Engineer: The target is ribosomal RNA small subunit methyltransferase D from a Gammaproteobacteria bacterium: MKHKQSSKRNSLRIIGGELRSRKIDFPDIEALRPTSDRIRETLFNWLQDCIRASECLDLFAGSGALGIEALSRGAQRTVFVESNHQAYAALQENLQRLKLDKGEAINAEAAQWQKNCGNTAQQFDIVFLDPPFFDDNIYEVCGWLDLCGCLKPKSKVYVESGLQLEDSDLPENWTRLKHKQAGQVYYYLFEVNTKS

The starting nanobody is: DVQLVESGGGLVQAGGSLRLSCAASGFTYETIYMYWGRQAPGKGREWVSFILEDNGKAAYASSVKGRFTISRDNAKNTLYLQMNNLKPEDTALYYCAKVEAVDPISVLTSWGQGTQVTVSS

Folding the sequences together gives this model.
């Protein structure tokens, strides 16, 4: 076992559901910025009619705050994809400590995961897209997500961005259901419709 | 590492057509997808189109949909962008990019230097 050096750790609370008030611990690294409590509460109010028994994907998981909240509120399964090894390790530890057997963490870049996911025929009801803001490729991410075959009809896609989105630059079969701004964060809920 | 070289840019009148090429050479990993982006003077970068390696499906920004077509020729290791019915607002430096699977976790993104497209009204 390596010596544990003193380092700052951050935590956040699960807002609702079975694990309300339980904590998620994660490392204090610059690229790891969880969605605020205010935004998470709003998002899960938006999802209240579809979250139970859903299959969820947290594609840029970070601390896992969104996917863990989904599990707490009754999602049947959440797949977490996280490329940062420290964040991934902390996420696995949180899933074990919270006894979230329905959560599966995968250490991979989102694009690398997408390359492999088509072979599993896995499809999701709800997808959380919260890529790092300094990686200004959100439209790209939405485009390949739509094309890779992992979205169910009528699935919901949450998008968090540092930029105000133009619906005309998103897949044409996505319909905006909700949007809000909190500080410099724009966030949206889309519904994915069957392509004609 | 892969090197990407764009060509086919130039000056064209509105309503005209151009075909851009992006030739890939050097050491490559397995491709996940390739894309075209553009940058107009005084503006940020804008994605234009991408194409997935494993199923060949493509997506387009709404500003170019129906006018531009992305394609690839794997025998020539070249990505193309056919641009029809060009408008002055298509004036930009066009660049290609390639996203490759380096290992089971990591990707590598490579960019070309770009080719200038200028559309006169």
């Amino acid at each position: 076992m390596k010596h544990k050096q003193s380092s700052k750790r951050n935590s956040l609370r699960i807002i609702g559901g079975e694990l309300r008030s339980r904590k998620i611990d994660f490392p204090d690294i610059e690229a790891l910025r969880p969605t605020s409590d205010r935004i998470r509460e709003t998002l899960f109010n938006w999802l209240q009619d579809c979250i139970r028994a859903s299959e969820c994907l947290d594609l840029f998981a970070g601390s896992g705050a969104l996917g863990i909240e989904a599990l707490s509120r009754g999602a049947q399964r959440t797949v977490f994809v996280e490329s940062n090894h420290q964040a991934y390790a902390a996420l696995q530890e949180n899933l074990q400590r919270l006894k979230l057997d329905k959560g599966e963490a995968i250490n991979a870049e989102a694009a690398q995961w997408q390359k492999n996911c088509g072979n599993t025929a896995q499809q999701f009801d709800i997808v959380f897209l919260d890529p790092p803001f300094f990686d200004d490729n959100i439209y790209e991410v939405c485009g390949w997500l739509d094309l890779c075959g992992c979205l169910k009809p009528k699935s919901k896609v949450y998008v968090e961005s540092g930029l105000q989105l133009e619906d005309s630059d998103l897949p044409e079969n996505w319909t905006r259901l909700k949007h809000k701004q909190a500080g410099q964060v724009y966030y949206y809920l889309f519904e994915v419709n069957t392509k004609s | 590492d892969v090197q990407l070289v764009e060509s086919g840019g130039g000056l064209v009148q509105a309503g005209g057509s151009l075909r851009l090429s992006c030739a890939a050479s050097g050491f490559t990993y397995e491709t996940i997808y390739m894309y075209w982006g553009r940058q107009a003077p005084g503006k940020g970068r804008e994605w234009v189109s991408f194409i997935l390696e494993d199923n060949g499906k493509a997506a387009y920004a709404s500003s170019v949909k129906g006018r531009f077509t992305i394609s690839r020729d794997n025998a020539k290791n070249t990505l193309y962008l056919q641009m029809n019915n060009l408008k002055p607002e298509d004036t930009a430096l066009y660049y290609c990019a390639k996203v490759e699977a380096v290992d089971p976790i990591s990707v590598l993104t490579s960019w070309g230097q770009g080719t200038q497209v200028t559309v006169s009204s």

Analyst: Every structure and outcome here is a computed prediction, with nothing measured in a lab.

Engineer: Numbering each chain sequentially, what does I32S in the binder's CDR1 do?

Analyst: Predicted affinity falls sharply against the starting design, our template. I32 rests against the target's A111 and K115, while the serine variant cannot be placed reliably. A small polar side chain probably fails to cover the alanine and the lysine's hydrocarbon stem.

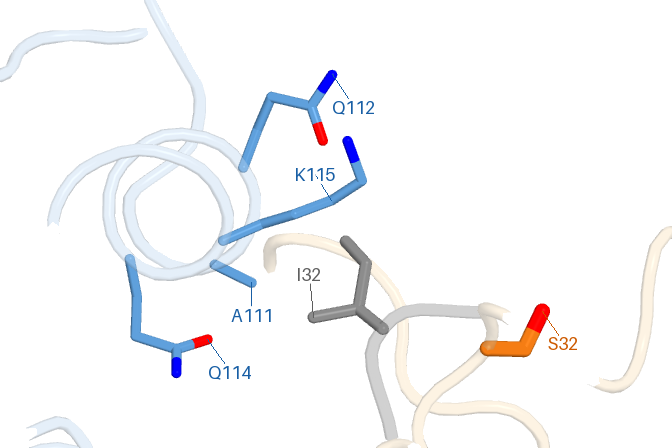
I32S laid onto the template's pose, with the old side chain gray, the new one orange and target residues A111, Q112, Q114 and K115 blue. Dashes in these pictures mark polar contacts in a single prediction; some don't hold up in repeat predictions, and the text doesn't count them.

Engineer: What about Y33K, next door?

Analyst: That variant is expected to be a much weaker binder. Y33 hydrogen-bonds to the target's E140 and lies against E140 and W144. Lysine could in principle pair with the glutamate, but no dependable binding mode emerges, suggesting that charge cannot substitute for the ring and its hydroxyl.

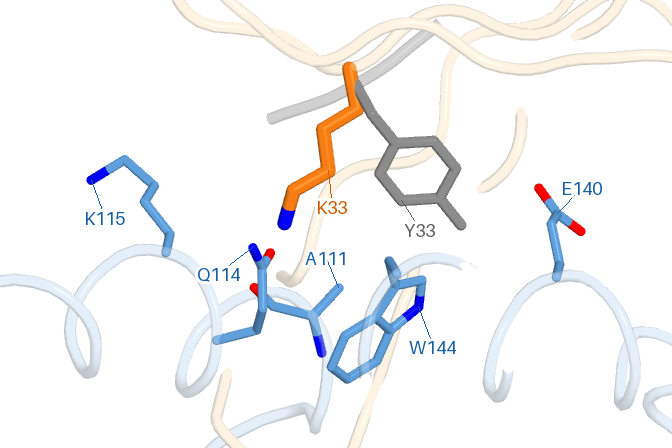
Y33K laid onto the template's pose, near target residues K115, E140 and W144.

Engineer: And E30D, also in CDR1?

Analyst: Predicted affinity is about unchanged, so the template stays. E30 forms a salt bridge with the target's K115, which the shorter aspartate only grazes. Elsewhere, the binder's S62 trades a backbone hydrogen bond with target S168 for one with D169. The salt bridge may contribute little.

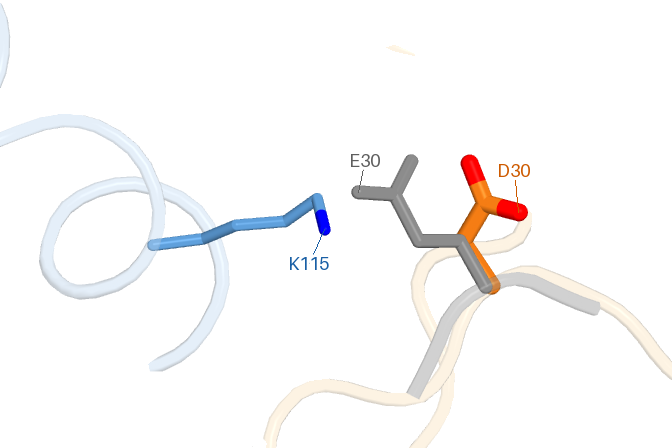
E30D beside the target's K115.

Engineer: How does V107L in CDR3 fare?

Analyst: It is computed to be strongly unfavorable. The binder's V107 nestles against the target's E109 and Q112, and with leucine the complex becomes uncertain. Both side chains are hydrophobic, so the trouble may be extra length or altered branching.

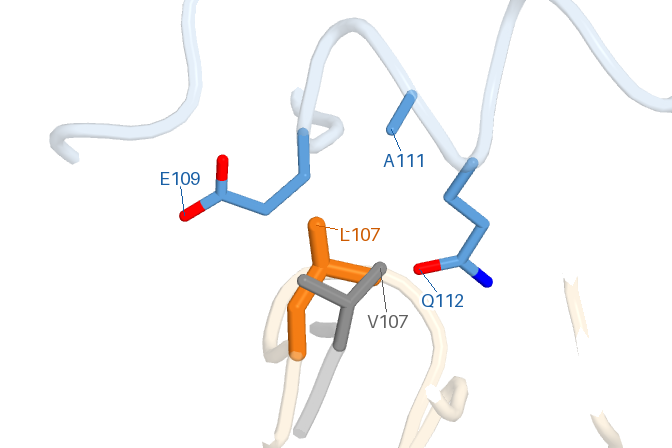
V107L with target residues E109, A111 and Q112.

Engineer: What does V107H do there?

Analyst: Predicted affinity again falls steeply. No trustworthy arrangement replaces valine's fit against target E109 and Q112. Histidine and leucine differ in polarity but are both larger than valine, which points to limited room.

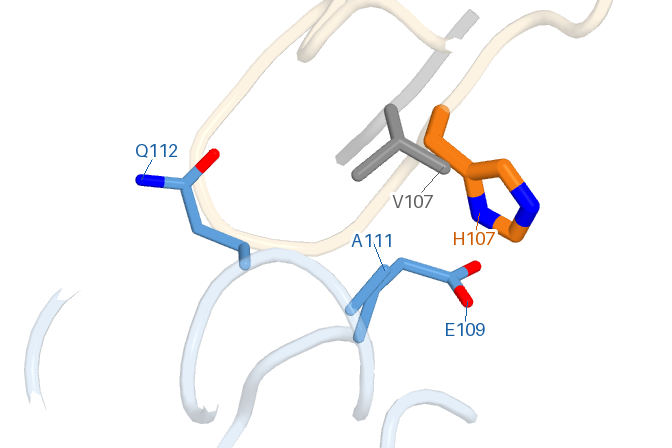
V107H with target residues E109, A111 and Q112.

Engineer: Back in CDR1, what about Y33M?

Analyst: A far weaker binder is expected, and its position on the target is unclear. Methionine is hydrophobic, but it presumably reproduces neither the ring's contact with target W144 nor the hydrogen bond to E140.

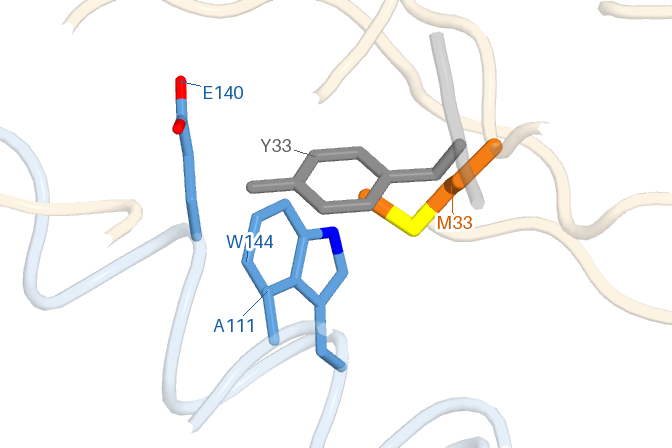
Y33M near target residues A111, E140 and W144.

Engineer: And Y33W?

Analyst: This replacement is also computed to be highly unfavorable, and its contacts cannot be assigned with confidence. Being aromatic is apparently insufficient. Tryptophan is bulkier and carries its hydrogen-bond donor elsewhere, so it may not meet target E140 and W144 as tyrosine does.

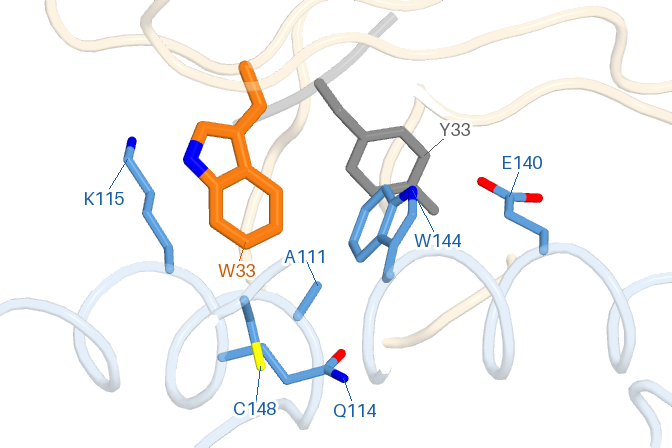
Y33W among target residues including K115, E140, W144 and C148.

Engineer: What happens with I105L in CDR3?

Analyst: Predicted affinity falls, though less steeply. I105 sits against the target's N107 and A108, and its backbone hydrogen-bonds to that of E109. The leucine variant has no reliable placement. Since the two residues are the same size, isoleucine's branching may help hold that backbone pairing.

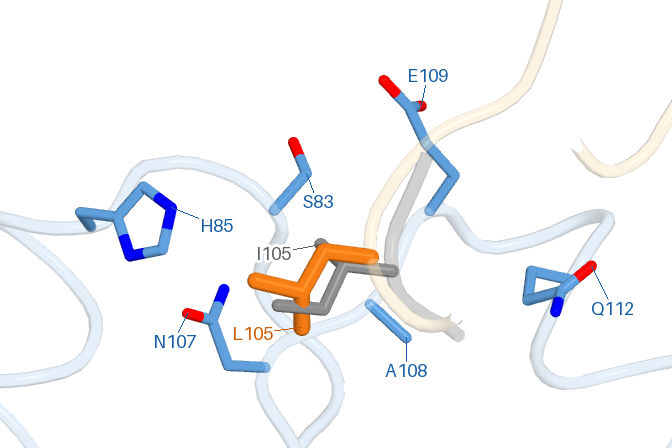
I105L with target residues including N107, A108 and E109.

Engineer: How about Y33V in CDR1?

Analyst: It is expected to be a much weaker binder, with no settled orientation on the target. Valine has no side-chain donor for target E140 and is probably too short to match tyrosine's contact with W144.

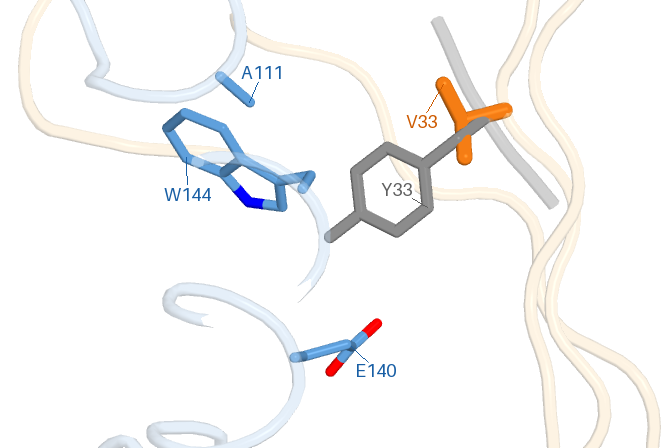
Y33V laid onto the template's pose, near target residues A111, E140 and W144.

Engineer: In CDR2, what does F50K do?

Analyst: Predicted affinity falls a long way. F50 covers the target's G143, W144 and L147, a nonpolar patch on a helix. The lysine variant yields no convincing complex, plausibly because burying a charge there is costly.

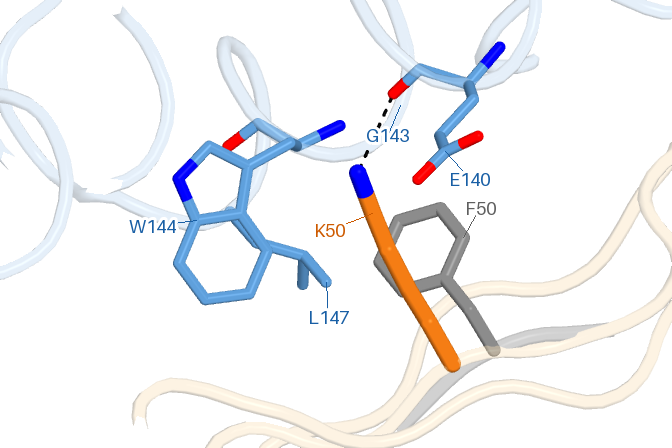
F50K facing target residues E140, G143, W144 and L147.

Engineer: And Y35N in CDR1?

Analyst: Predicted affinity rises, and this variant becomes the template. Y35 simply leans on the target's E140, whereas asparagine hydrogen-bonds to it, so a compact donor seems to suit that glutamate better. The binder's S62 also shifts its backbone hydrogen bond from target S168 to D169. The same shift accompanies E30D without benefit, making the new bond to E140 the likelier cause.

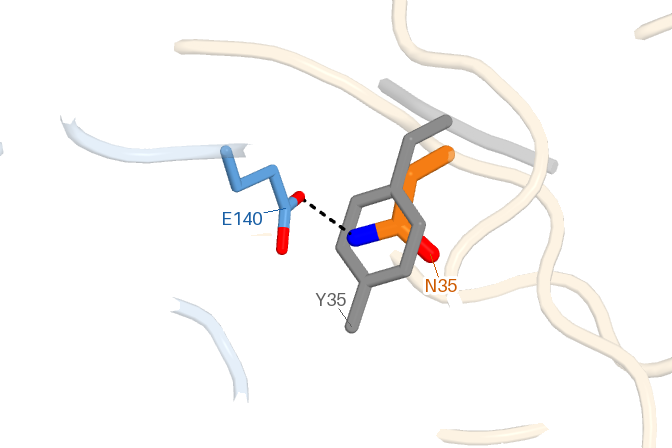
Y35N beside the target's E140.

Engineer: What about D54I in CDR2?

Analyst: The replacement is computed to be favorable and joins Y35N in the template. D54 only brushes the target's K115, while isoleucine lightly touches Q114, K115, G118 and N119. Contacts this faint explain little, though shedding a charge that lacks a close partner could help.

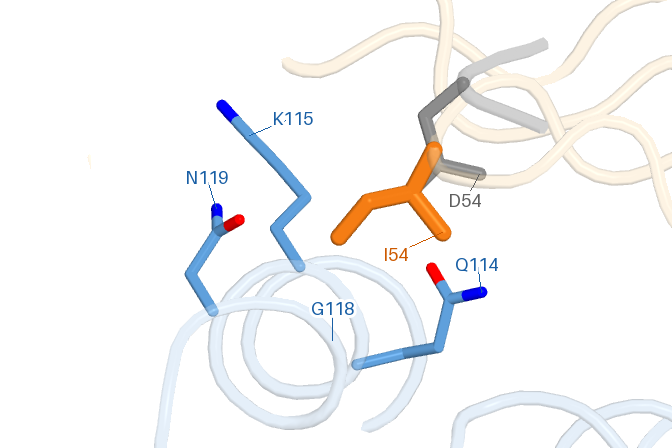
D54I near target residues Q114, K115, G118 and N119.

Engineer: How does P104S in CDR3 compare?

Analyst: It is expected to be a stronger binder, so the template takes this replacement too. Proline and serine both just skim the target's N107, A108 and Q112, so the contacts do not account for the gain. Serine's freer backbone might let its neighbors settle better, but that is conjecture.

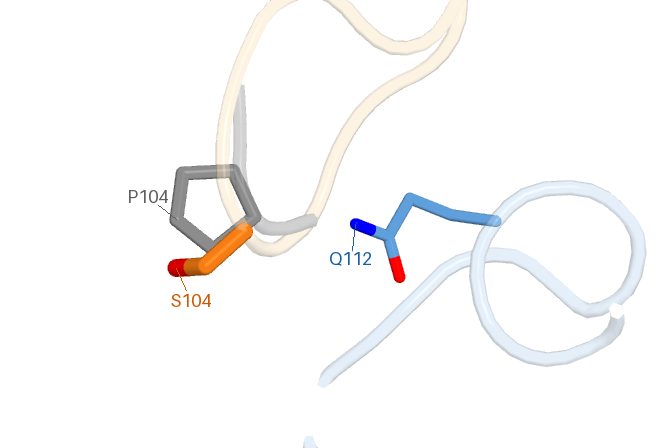
P104S beside the target's Q112.

Engineer: What does K57I in CDR2 do?

Analyst: Predicted affinity falls far below the template's. K57 lies against the target's L147, and with isoleucine the binding geometry is unresolved. A hydrophobic residue might seem a natural partner for leucine, but lysine's slender reach or its charge may matter.

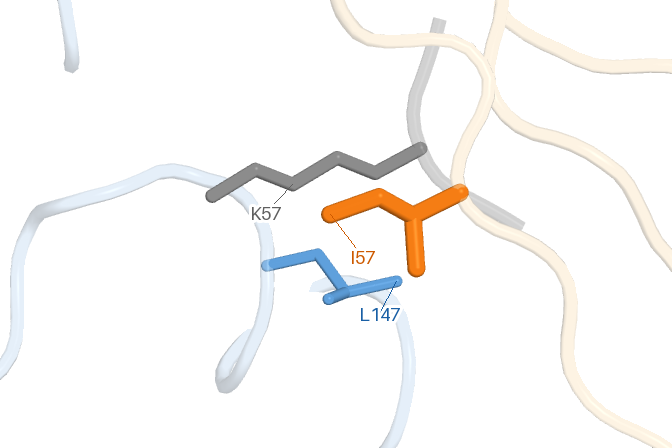
K57I beside the target's L147.

Engineer: And F50R, in the same loop?

Analyst: That is computed to be very unfavorable. In this template F50 contacts target E140 as well as G143, W144 and L147. Arginine could in principle pair with E140, yet the variant finds no credible fit. As with lysine, a charge probably suits this largely nonpolar patch poorly.

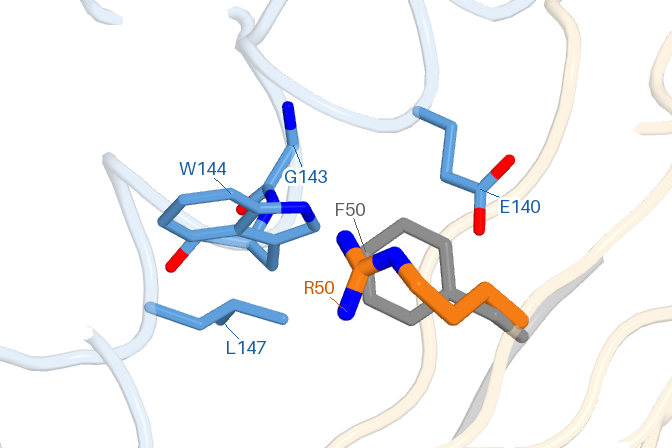
F50R facing target residues E140, G143, W144 and L147.

Engineer: What about K57W?

Analyst: A much weaker binder is expected, and the template stays. Lysine's contact with target L147 gives way to a complex too uncertain to interpret. Tryptophan and isoleucine both remove a charged, flexible chain, and the contacts do not reveal which property counts.

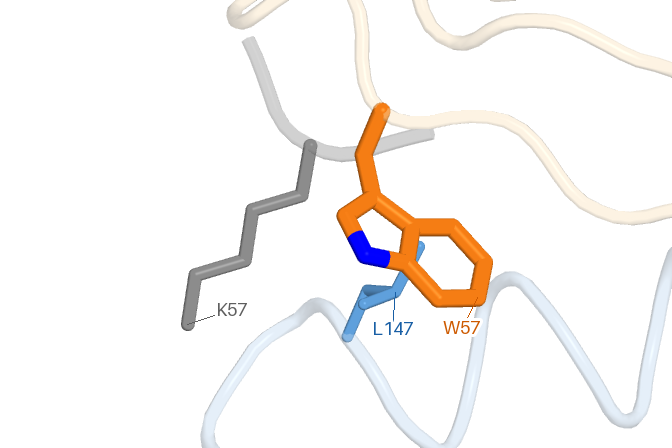
K57W beside the target's L147.

Engineer: Which design ranks highest overall?

Analyst: The one carrying Y35N, D54I and P104S: DVQLVESGGGLVQAGGSLRLSCAASGFTYETIYMNWGRQAPGKGREWVSFILEINGKAAYASSVKGRFTISRDNAKNTLYLQMNNLKPEDTALYYCAKVEAVDSISVLTSWGQGTQVTVSS

Its predicted affinity is far above that of the start, although confidence in the modelled interface is only moderate.

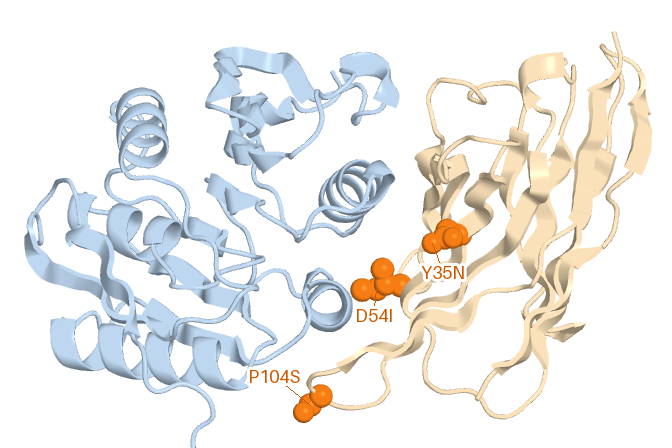
The whole final complex, with the target pale blue, the binder pale orange and the side chains changed by Y35N, D54I and P104S as orange spheres.

Engineer: So what does this target want from a binder?

Analyst: Along the target helix bearing E140, W144 and L147, the predictions favor tyrosine at binder position 33 and asparagine at 35, both hydrogen-bonding to E140. They also favor phenylalanine at 50 over the nonpolar patch and lysine at 57 beside L147. Along the target's N107 to K115 stretch, they prefer the binder's beta-branched hydrophobic residues I32, I105 and V107.

Where contact is light, isoleucine at binder position 54 and serine at 104 are computed to be favorable, while position 30 accepts either acidic residue. The predictions argue against a positive charge at 50, a small polar residue at 32, leucine at 105, larger side chains at 107 and bulky hydrophobic ones at 57. They also disfavor replacing Y33, even with tryptophan.